The target was an acyl carrier protein from Hyphomicrobiales, and the sequence below may be one domain of a longer protein. Acyl carrier proteins are small and helical, and they carry growing acyl chains during fatty acid synthesis.

Target sequence: MTESPDPERTIAKIIGEQLGHDPEKITTQTTLDSLGVNSLELVEIIMTIEEEYDIAIDIDTVSAADSIKTVGDLLELGKSMGIGTQ

The site was mostly helical and strongly acidic. Its helical part ran from Ser39 to Glu51, with Glu17, Gln18 and Leu19 beside it and Ile59, Asp60 and Ser63 at the far edge; Ile55 and Asp58 lay in loops. Glu41, Glu44, Glu50 and Glu51 gave it negative charge, while Leu40, Val43 and Met47 offered greasy surface between them.

The binder was a nanobody of 126 residues. Numbering is sequential along each chain, not by an antibody scheme.

Starting design: EVQLQASGGGLVQAGGSLRLSCAASGRNFRIILSAWFRQAPGKEREFVTAISWRTGRTSYTDSVKGRFTISRDNAKNTVYLEMNSLKPEDTAVYYCATSADVYDDDSDEWVGNDYWGQGTQVTVSS

A model of the two together, with the target as the first chain:
Amino acid sequence: MTESPDPERTIAKIIGEQLGHDPEKITTQTTLDSLGVNSLELVEIIMTIEEEYDIAIDIDTVSAADSIKTVGDLLELGKSMGIGTQ
Amino acid sequence: EVQLQASGGGLVQAGGSLRLSCAASGRNFRIILSAWFRQAPGKEREFVTAISWRTGRTSYTDSVKGRFTISRDNAKNTVYLEMNSLKPEDTAVYYCATSADVYDDDSDEWVGNDYWGQGTQVTVSS
């Protein structure tokens, strides 16, 4: 029986380690603004996710600022690009 | 602290080329990611390209793919943007940005911060 990391927890860990936040306090409802994520940090988070899952994320879609506001939005974007696919 | 010095901007005709440089300086730091953003008059600042210093992975906004190339020189702590086939739509102030860890002697910890250059004007005439 193979344990698969939960994508939500993995993304929370990436964000927490990059920004100095406790990953256990990050949920899908946590806003990126509340974590102090600016445009450069968002790019870094996206590229770290790409490397972790060996996927390509359309950064133009991410840079459309209206569509990515919470950790949950980021998780859904990652899923649409192949993270933990079904 | 880390300071970023951007250079290489200027006026060029459509179809021309420019190479921007962004040199990082400071004490006890290591670069994690470098990026170029740009801001055209009356528009919001937008992402252009980035490179991971850990892995060498690059990312480009669609409008510059195939025309712009980001690269780095680890020995000089410098990132470059080679811009070819320039179009009037590329006219903007170009900002380099760097995410870096800086070693804090007092806390004996590496502390991550973002740093931004002052920008360099690129003007592409038709």

In the starting model, Leu33 in CDR1 lay against Glu44 and Met47 of the target. Framework residues Phe37 and Phe47 covered Ser39 and Leu40, and Val43 and Ile59, respectively. In CDR2, Arg54 paired with Glu51, Arg57 paired with Asp54 and also rested on Met47 and Glu50, Thr55 touched Glu51, and Ser59 touched Met47. Thr61 hydrogen-bonded to Asp60, as did the backbone of Asp62, although the acidic side chain of Asp62 sat near Asp58 and Asp60. In CDR3, Ala97 met Leu40, Ser99 hydrogen-bonded to Glu44, and Asp114 hydrogen-bonded to Asn38 while lying close to Glu41, a like charge.

The structures and the outcomes were both computed, not measured: each effect was judged by comparing how a structure prediction model scored the interfaces. Every variant was compared with the reference, meaning the best design up to that point.

One variant carried threonine in place of Ser99, in CDR3. Computed binding went up, and the mutation was kept in the reference. Ser99 had made a hydrogen bond to Glu44 of the target. Thr99 kept that bond and also packed against Leu40 and Glu44, while the binder's Asp62 lost its packing on Asp60. The extra methyl group probably helped by covering more of the greasy Leu40 without giving up the polar contact.

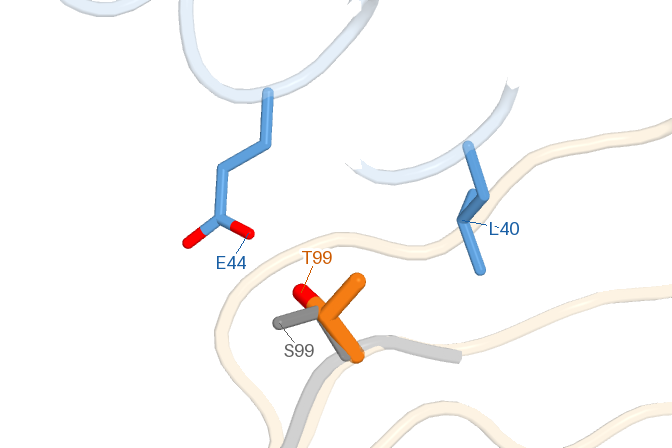
Close-up of threonine (orange) in place of Ser99 (gray), with target residues Leu40 and Glu44 in blue. Only one of the repeated predictions is pictured each time, with dashes for its possible hydrogen bonds; the description keeps to bonds found in a majority of the models.

The next variant combined aspartate in place of Ser52, in CDR2, with valine in place of Thr98, in CDR3. Computed binding was essentially unchanged, so the reference stayed as it was. Position 52 had only a marginal contact with Met47, and position 98 only a marginal one with Leu40; both stayed marginal. Nearby, Arg57 gained a salt bridge with Glu51 but lost its hydrogen bond to the backbone of Ile55. The likely reason for the flat result is that neither new side chain engaged the target any more than the old one had.

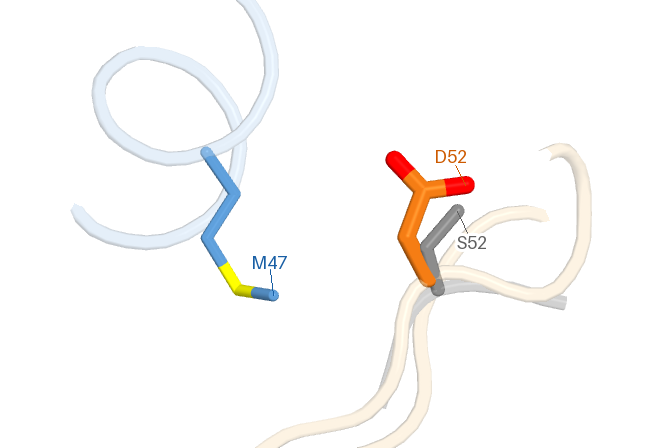
Close-up of aspartate in place of Ser52, with target residue Met47.

With glutamate in place of Asp114, in CDR3, computed binding held level, and the reference was not changed. Asp114 had hydrogen-bonded to Asn38 and packed on Leu40 and Glu41, with its negative charge close to that of Glu41. Glu114 kept the hydrogen bond, the Leu40 contact and the unfavorable closeness to Glu41, losing only the packing on Glu41. Since the charge was the same and most contacts survived, little change would be expected.

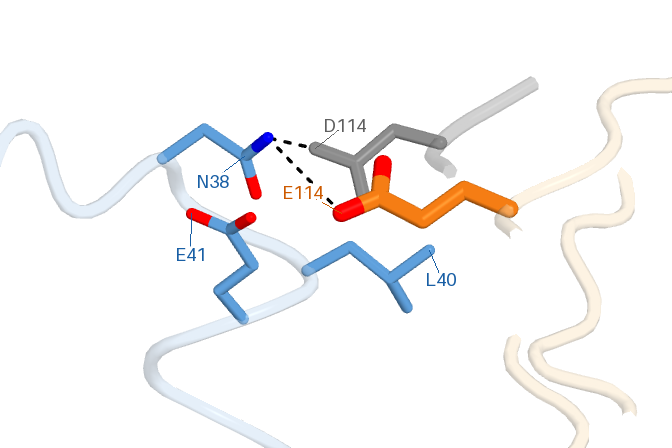
Close-up of glutamate in place of Asp114, with target residues Asn38, Leu40 and Glu41.

Another variant paired valine in place of Ala35, in CDR1, with arginine in place of Ala97, in CDR3. Computed binding went down sharply, and neither mutation was carried forward. In the reference, Ala35 had grazed Leu40 and Ala97 had packed against it. The model could not place the altered complex with confidence, so the new contacts cannot be read. Both mutations added bulk near Leu40, which may have left too little room, but the variant does not show which one did the harm.

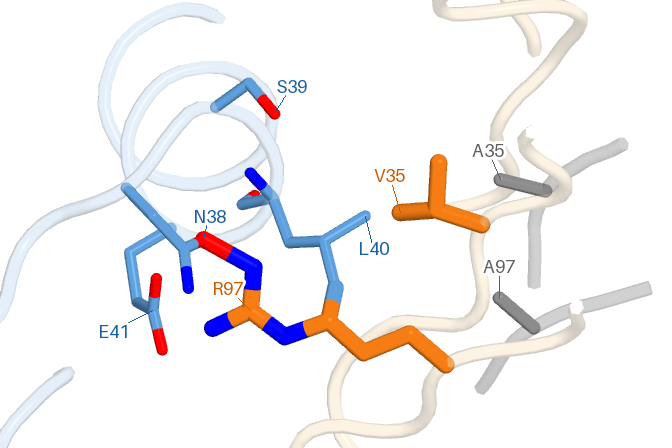
Close-up of arginine in place of Ala97 and valine in place of Ala35, with target residues Asn38, Ser39, Leu40 and Glu41.

Aspartate in place of Arg57, in CDR2, came next. Computed binding went down, and Arg57 was retained. In the reference Arg57 had packed on Met47 and Glu50, formed a salt bridge with Glu50, and hydrogen-bonded through its side chain to the backbone of Ile55. Asp57 kept only a faint contact with Met47. The reversal of charge probably explains the loss, because a negative side chain cannot pair with Glu50.

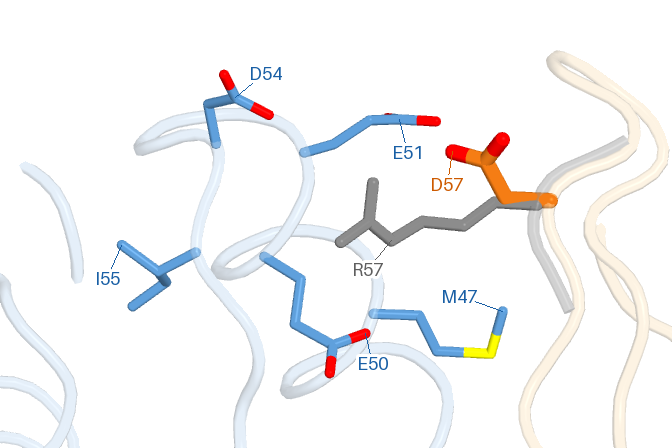
Close-up of aspartate in place of Arg57, with target residues Met47, Glu50, Glu51, Asp54 and Ile55.

The following variant put lysine in place of Ser52, in CDR2, and lysine in place of Asp101, in CDR3. Computed binding went up, and both mutations joined the reference. Ser52 had hardly met Met47, whereas Lys52 packed on Met47 and Glu51, hydrogen-bonded to Thr48 and formed a salt bridge with Glu51. Asp101 had held no steady contact, and Lys101 came only slightly near Glu17. Positive charge suits this acidic surface, which may account for the gain; most new contacts were at Lys52, but the two effects were not separated.

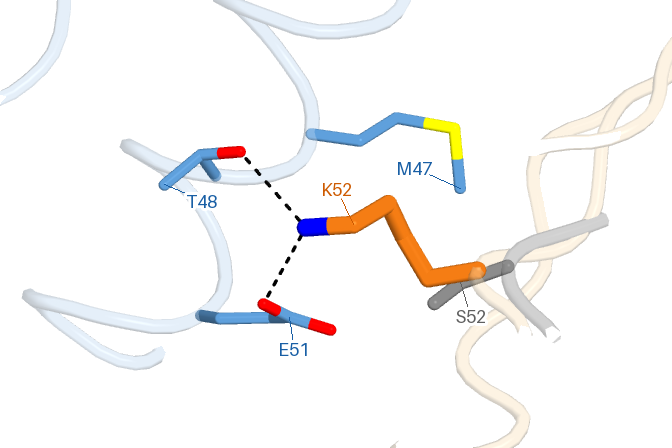
Close-up of lysine in place of Ser52, with target residues Met47, Thr48 and Glu51.

With proline in place of Ser59, in CDR2, computed binding fell steeply, and the reference kept its serine. Ser59 had packed on Met47 of the target; Pro59 did the same and also touched the target's Ile59. Arg57 and Asp62 gained packing on Met47 and Asp60. Against this, Lys52 lost its packing on Met47 and its hydrogen bond to Thr48, and Thr55 lost its hydrogen bond to Glu51. These mixed changes do not fully explain so large a drop.

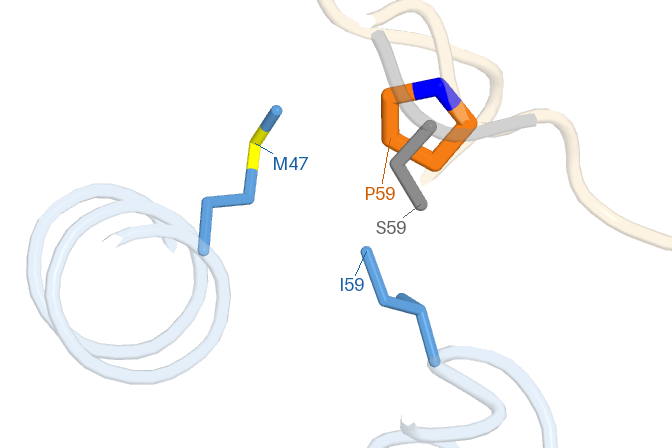
Close-up of proline in place of Ser59, with target residues Met47 and Ile59.

Tyrosine in place of Leu33, in CDR1, was then combined with glutamate in place of Asp114, in CDR3. Computed binding dropped heavily, and the reference was left alone. Leu33 had packed on Val43 and Glu44. Tyr33 packed on Glu44 and Met47 and hydrogen-bonded to Thr48, but no longer covered Val43. Glu114 kept the old contacts of Asp114 and brought its charge near Glu44 as well as Glu41. Lys52 and Thr55 also lost contacts with Met47, Thr48 and Glu51. Because glutamate at 114 alone had made no difference in an earlier reference, suspicion falls on Tyr33, whose larger, more polar side chain may fit less well there.

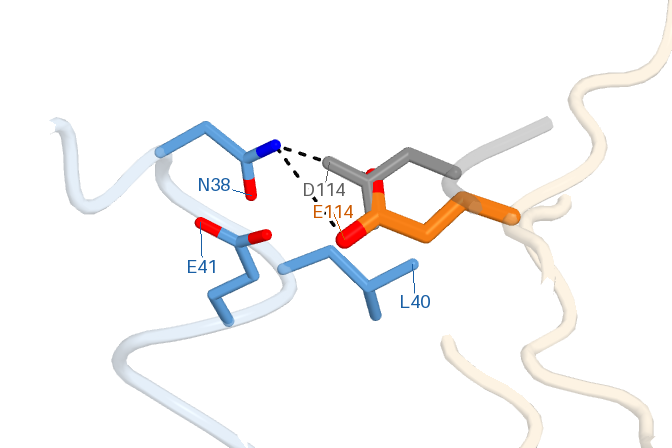
Close-up of glutamate in place of Asp114, with target residues Asn38, Leu40 and Glu41.

A further variant had leucine in place of Ala50, in CDR2, and asparagine in place of Asp114, in CDR3. Computed binding collapsed, and both changes were dropped. Ala50 had only brushed Val43 and Met47, and Asp114 had made its usual contacts with Asn38, Leu40 and Glu41. The complex could not be modelled confidently, so no new contacts can be described. Leucine is much larger than alanine and may have crowded the interface, but the pair was not separated.

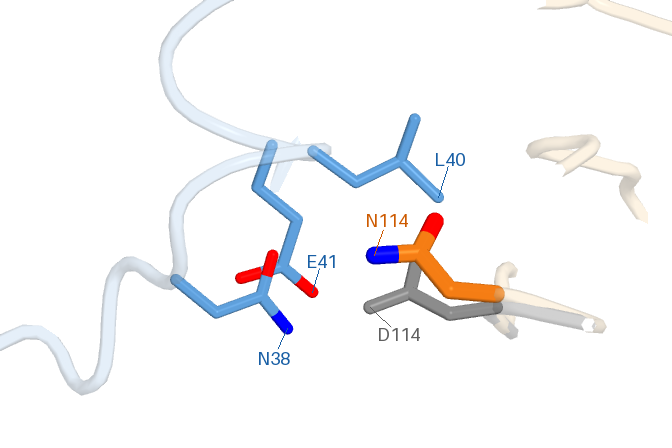
Close-up of asparagine in place of Asp114, with the variant laid onto the earlier design's pose and target residues Asn38, Leu40 and Glu41 drawn.

Glutamine in place of Leu33, in CDR1, isolated that position. Computed binding went far down, and Leu33 stayed. Leu33 had packed on Val43 and Glu44; Gln33 kept only the Glu44 contact. Elsewhere, Lys52 lost its salt bridge with Glu51, Thr99 its packing on Leu40, and Asp114 its hydrogen bond to Asn38, while Asp114 moved close to the like charge of Glu44. A polar side chain is probably a poor replacement for leucine beside the greasy Val43.

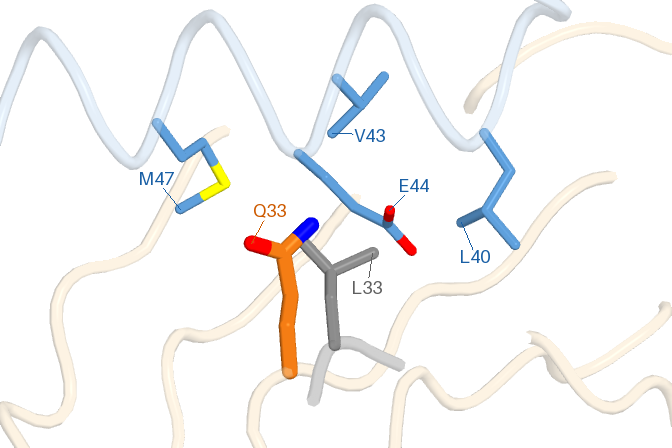
Close-up of glutamine in place of Leu33, with target residues Leu40, Val43, Glu44 and Met47.

For methionine in place of Ile32, also in CDR1, computed binding did not move appreciably, and the reference stood. Both side chains made only a glancing contact with Glu44. Exchanging one uncharged, greasy side chain for another likely gave that acid nothing new.

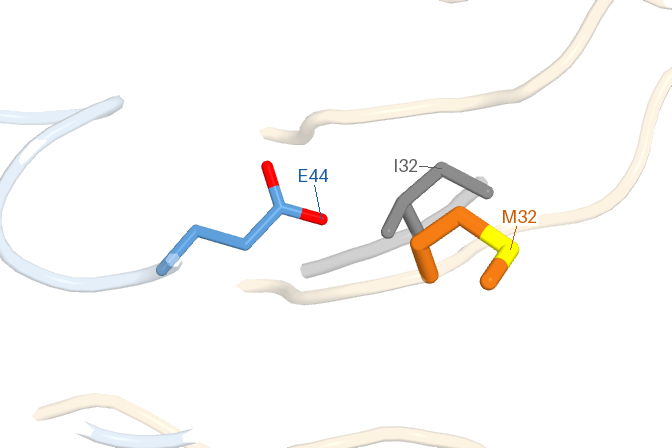
Close-up of methionine in place of Ile32, with target residue Glu44.

The next mutation was tyrosine in place of Gly112, in CDR3. Computed binding went up, and Tyr112 entered the reference. Gly112, with no side chain, had made no steady contact. Tyr112 packed on Gln18, Glu41 and Glu44 and hydrogen-bonded to Gln18 and Glu44. Ile32 and Asp62 gained packing on Glu44 and Asp60, while Thr99 lost its packing on Glu44. A large aromatic side chain with a polar hydroxyl probably helped by filling space that glycine had left open.

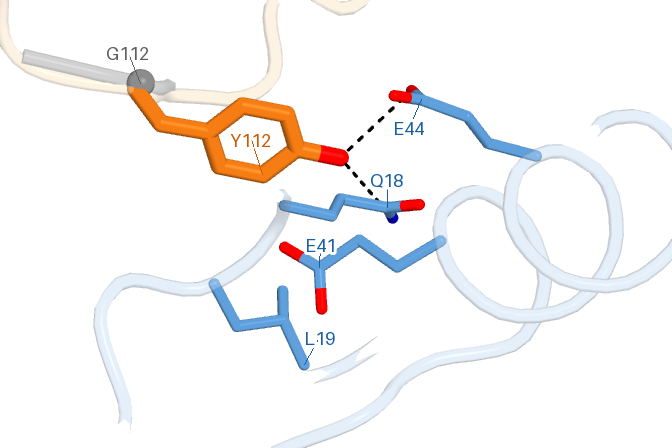
Close-up of tyrosine in place of Gly112, with target residues Gln18, Leu19, Glu41 and Glu44.

Then came arginine in place of Ile32, in CDR1, together with serine in place of Asp114, in CDR3. Computed binding rose, and the reference took on both. Ile32 had packed on Glu44; Arg32 packed on Gln18 and Glu44 and formed a salt bridge with Glu44. Ser114 gave up the contacts with Asn38 and Leu40 but hydrogen-bonded to Glu41, and the like-charge clash there was gone. Leu33 also gained packing on Val43. Both mutations made the binder less negative against an acidic surface, a plausible reason for the gain, though their shares are unknown.

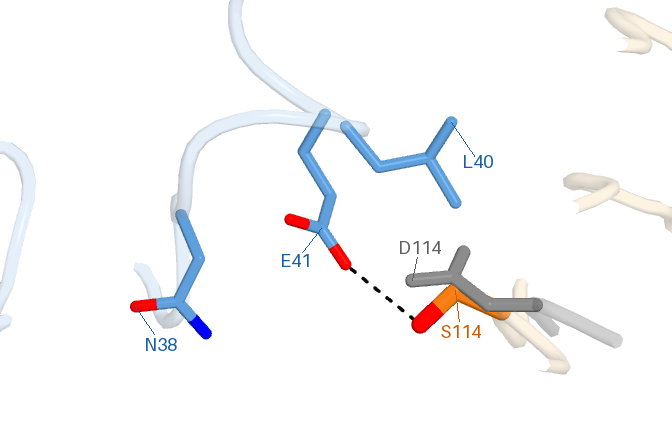
Close-up of serine in place of Asp114, with target residues Asn38, Leu40 and Glu41.

Arginine in place of Ser114 left computed binding about where it was, and serine remained in the reference. Ser114 had hydrogen-bonded to Glu41. Arg114 instead packed on Glu41, formed a salt bridge with it, and hydrogen-bonded to the backbone of Gly36. The contacts do not explain why this apparently richer set brought no gain.

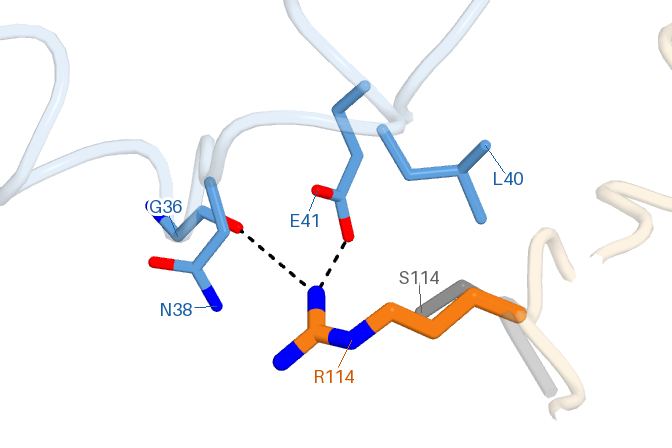
Close-up of arginine in place of Ser114, with target residues Gly36, Asn38, Leu40 and Glu41.

With leucine in place of Tyr112, computed binding went down, and the tyrosine was kept. Tyr112 had packed on Gln18, Leu19, Glu41 and Glu44 and hydrogen-bonded to Gln18 and Glu44. Leu112 only skimmed Gln18 and Glu44, and Arg32 lost its packing on the same two residues. Leucine is smaller and cannot hydrogen-bond through its side chain, which probably explains the loss.

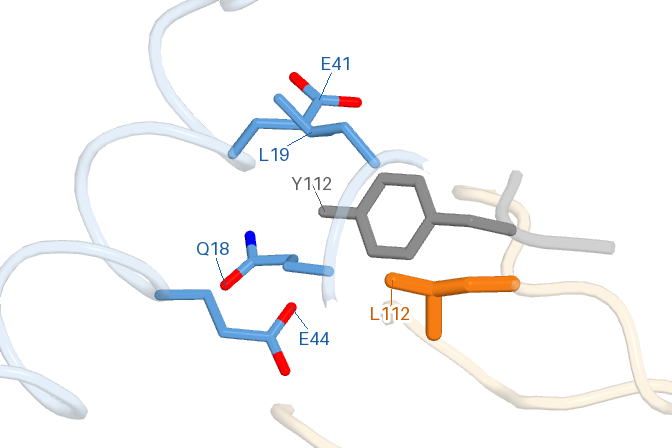
Close-up of leucine in place of Tyr112, with target residues Gln18, Leu19, Glu41 and Glu44.

Aspartate in place of Leu33, in CDR1, was joined with proline in place of Arg57, in CDR2. Computed binding went down by a wide margin, and neither was adopted. Leu33 had packed on Val43, Glu44 and Met47; Asp33 touched only Glu44, whose charge it shares. Arg57 had paired with Glu50, packed on Glu50 and Glu51, and bonded to the backbone of Ile55; Pro57 kept only the packing on Glu51. Arg32 and Lys52 also lost contacts. Both mutations removed something suited to the site, greasy cover in one case and positive charge in the other, so the damage cannot be divided between them.

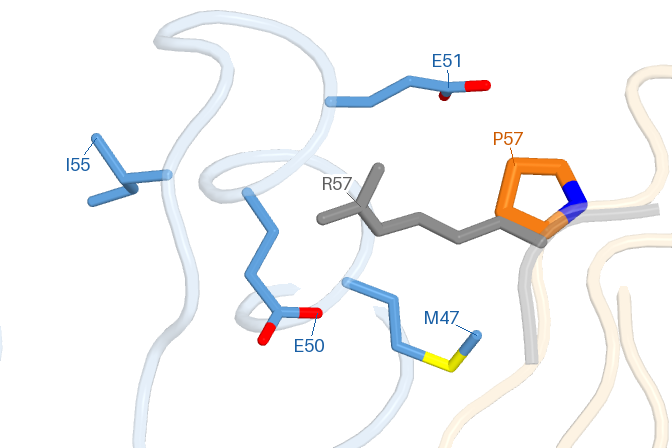
Close-up of proline in place of Arg57, with target residues Met47, Glu50, Glu51 and Ile55.

Methionine in place of Lys52 produced no real change in computed binding, and the lysine stayed. Lys52 had packed on Met47 and Glu51, hydrogen-bonded to Thr48 and paired with Glu51. Met52 lost the polar contacts but packed on Glu44, Met47 and Glu51. Its greasy contact with Met47 may have made up for the lost charge.

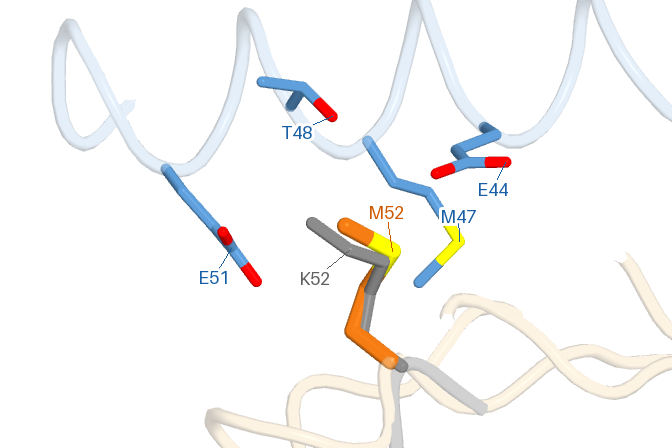
Close-up of methionine in place of Lys52, with target residues Glu44, Met47, Thr48 and Glu51.

Lysine in place of Ser114 likewise left computed binding level, and the reference kept Ser114. The serine's hydrogen bond to Glu41 gave way to a salt bridge with the same residue and packing on Leu40 and Glu41, while Leu33 lost its packing on Val43. That loss may have offset the new charge pairing.

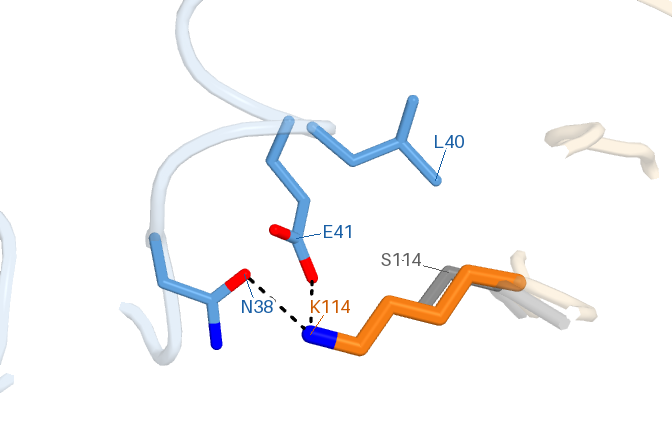
Close-up of lysine in place of Ser114, with target residues Asn38, Leu40 and Glu41.

The best design overall was therefore the reference carrying Arg32, Lys52, Thr99, Lys101, Tyr112 and Ser114. Its computed binding was far above that of the starting design, and its interface was modelled with confidence. Whether it binds in reality is unknown.

Final design: EVQLQASGGGLVQAGGSLRLSCAASGRNFRIRLSAWFRQAPGKEREFVTAIKWRTGRTSYTDSVKGRFTISRDNAKNTVYLEMNSLKPEDTAVYYCATTAKVYDDDSDEWVYNSYWGQGTQVTVSS

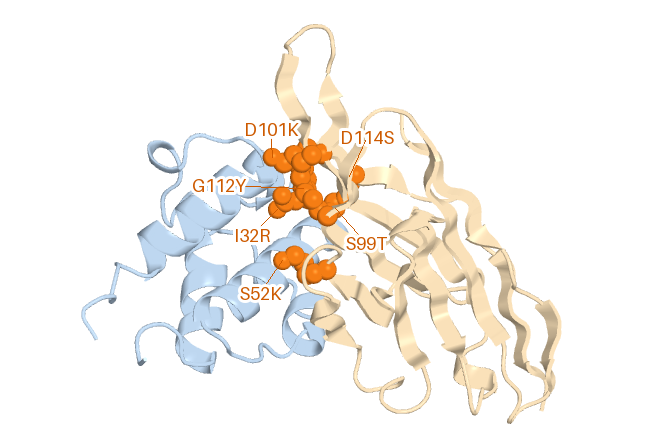
The whole final complex, with the target in pale blue, the binder in pale orange, and the side chains that differ from the starting design as orange spheres.

Taken together, the predictions favor a binder that sets greasy side chains on Leu40, Val43 and Met47 and surrounds them with positive or hydrogen-bonding groups facing the glutamates. Position 33 calls for leucine: glutamine alone was far worse, and tyrosine and aspartate each appeared in variants that fell just as heavily. Position 57 favors arginine, which reaches Glu50; aspartate was worse, and proline failed in company with another mutation. Position 112 favors tyrosine over both glycine and leucine, in keeping with its broad contact with Gln18, Glu41 and Glu44. Threonine is preferred to serine at 99, where it meets Leu40 and Glu44.

Other positions are less settled. Arginine at 32 and serine at 114 came in together, so the credit is shared, though methionine at 32 added nothing. Position 114 tolerated serine, arginine and lysine equally, so a full positive charge near Glu41 is not required. At 52, lysine and methionine did equally well, which points to a side chain long enough to cover Met47 rather than to charge alone; the benefit of lysine at 101 was never isolated.

The predictions advise against proline at 59. They also urge caution with larger side chains at 35, 50 and 97, although each of those was changed only alongside another mutation. More broadly, negative charge facing the glutamates found little support: aspartate at 57 lowered computed binding, and no added acid raised it.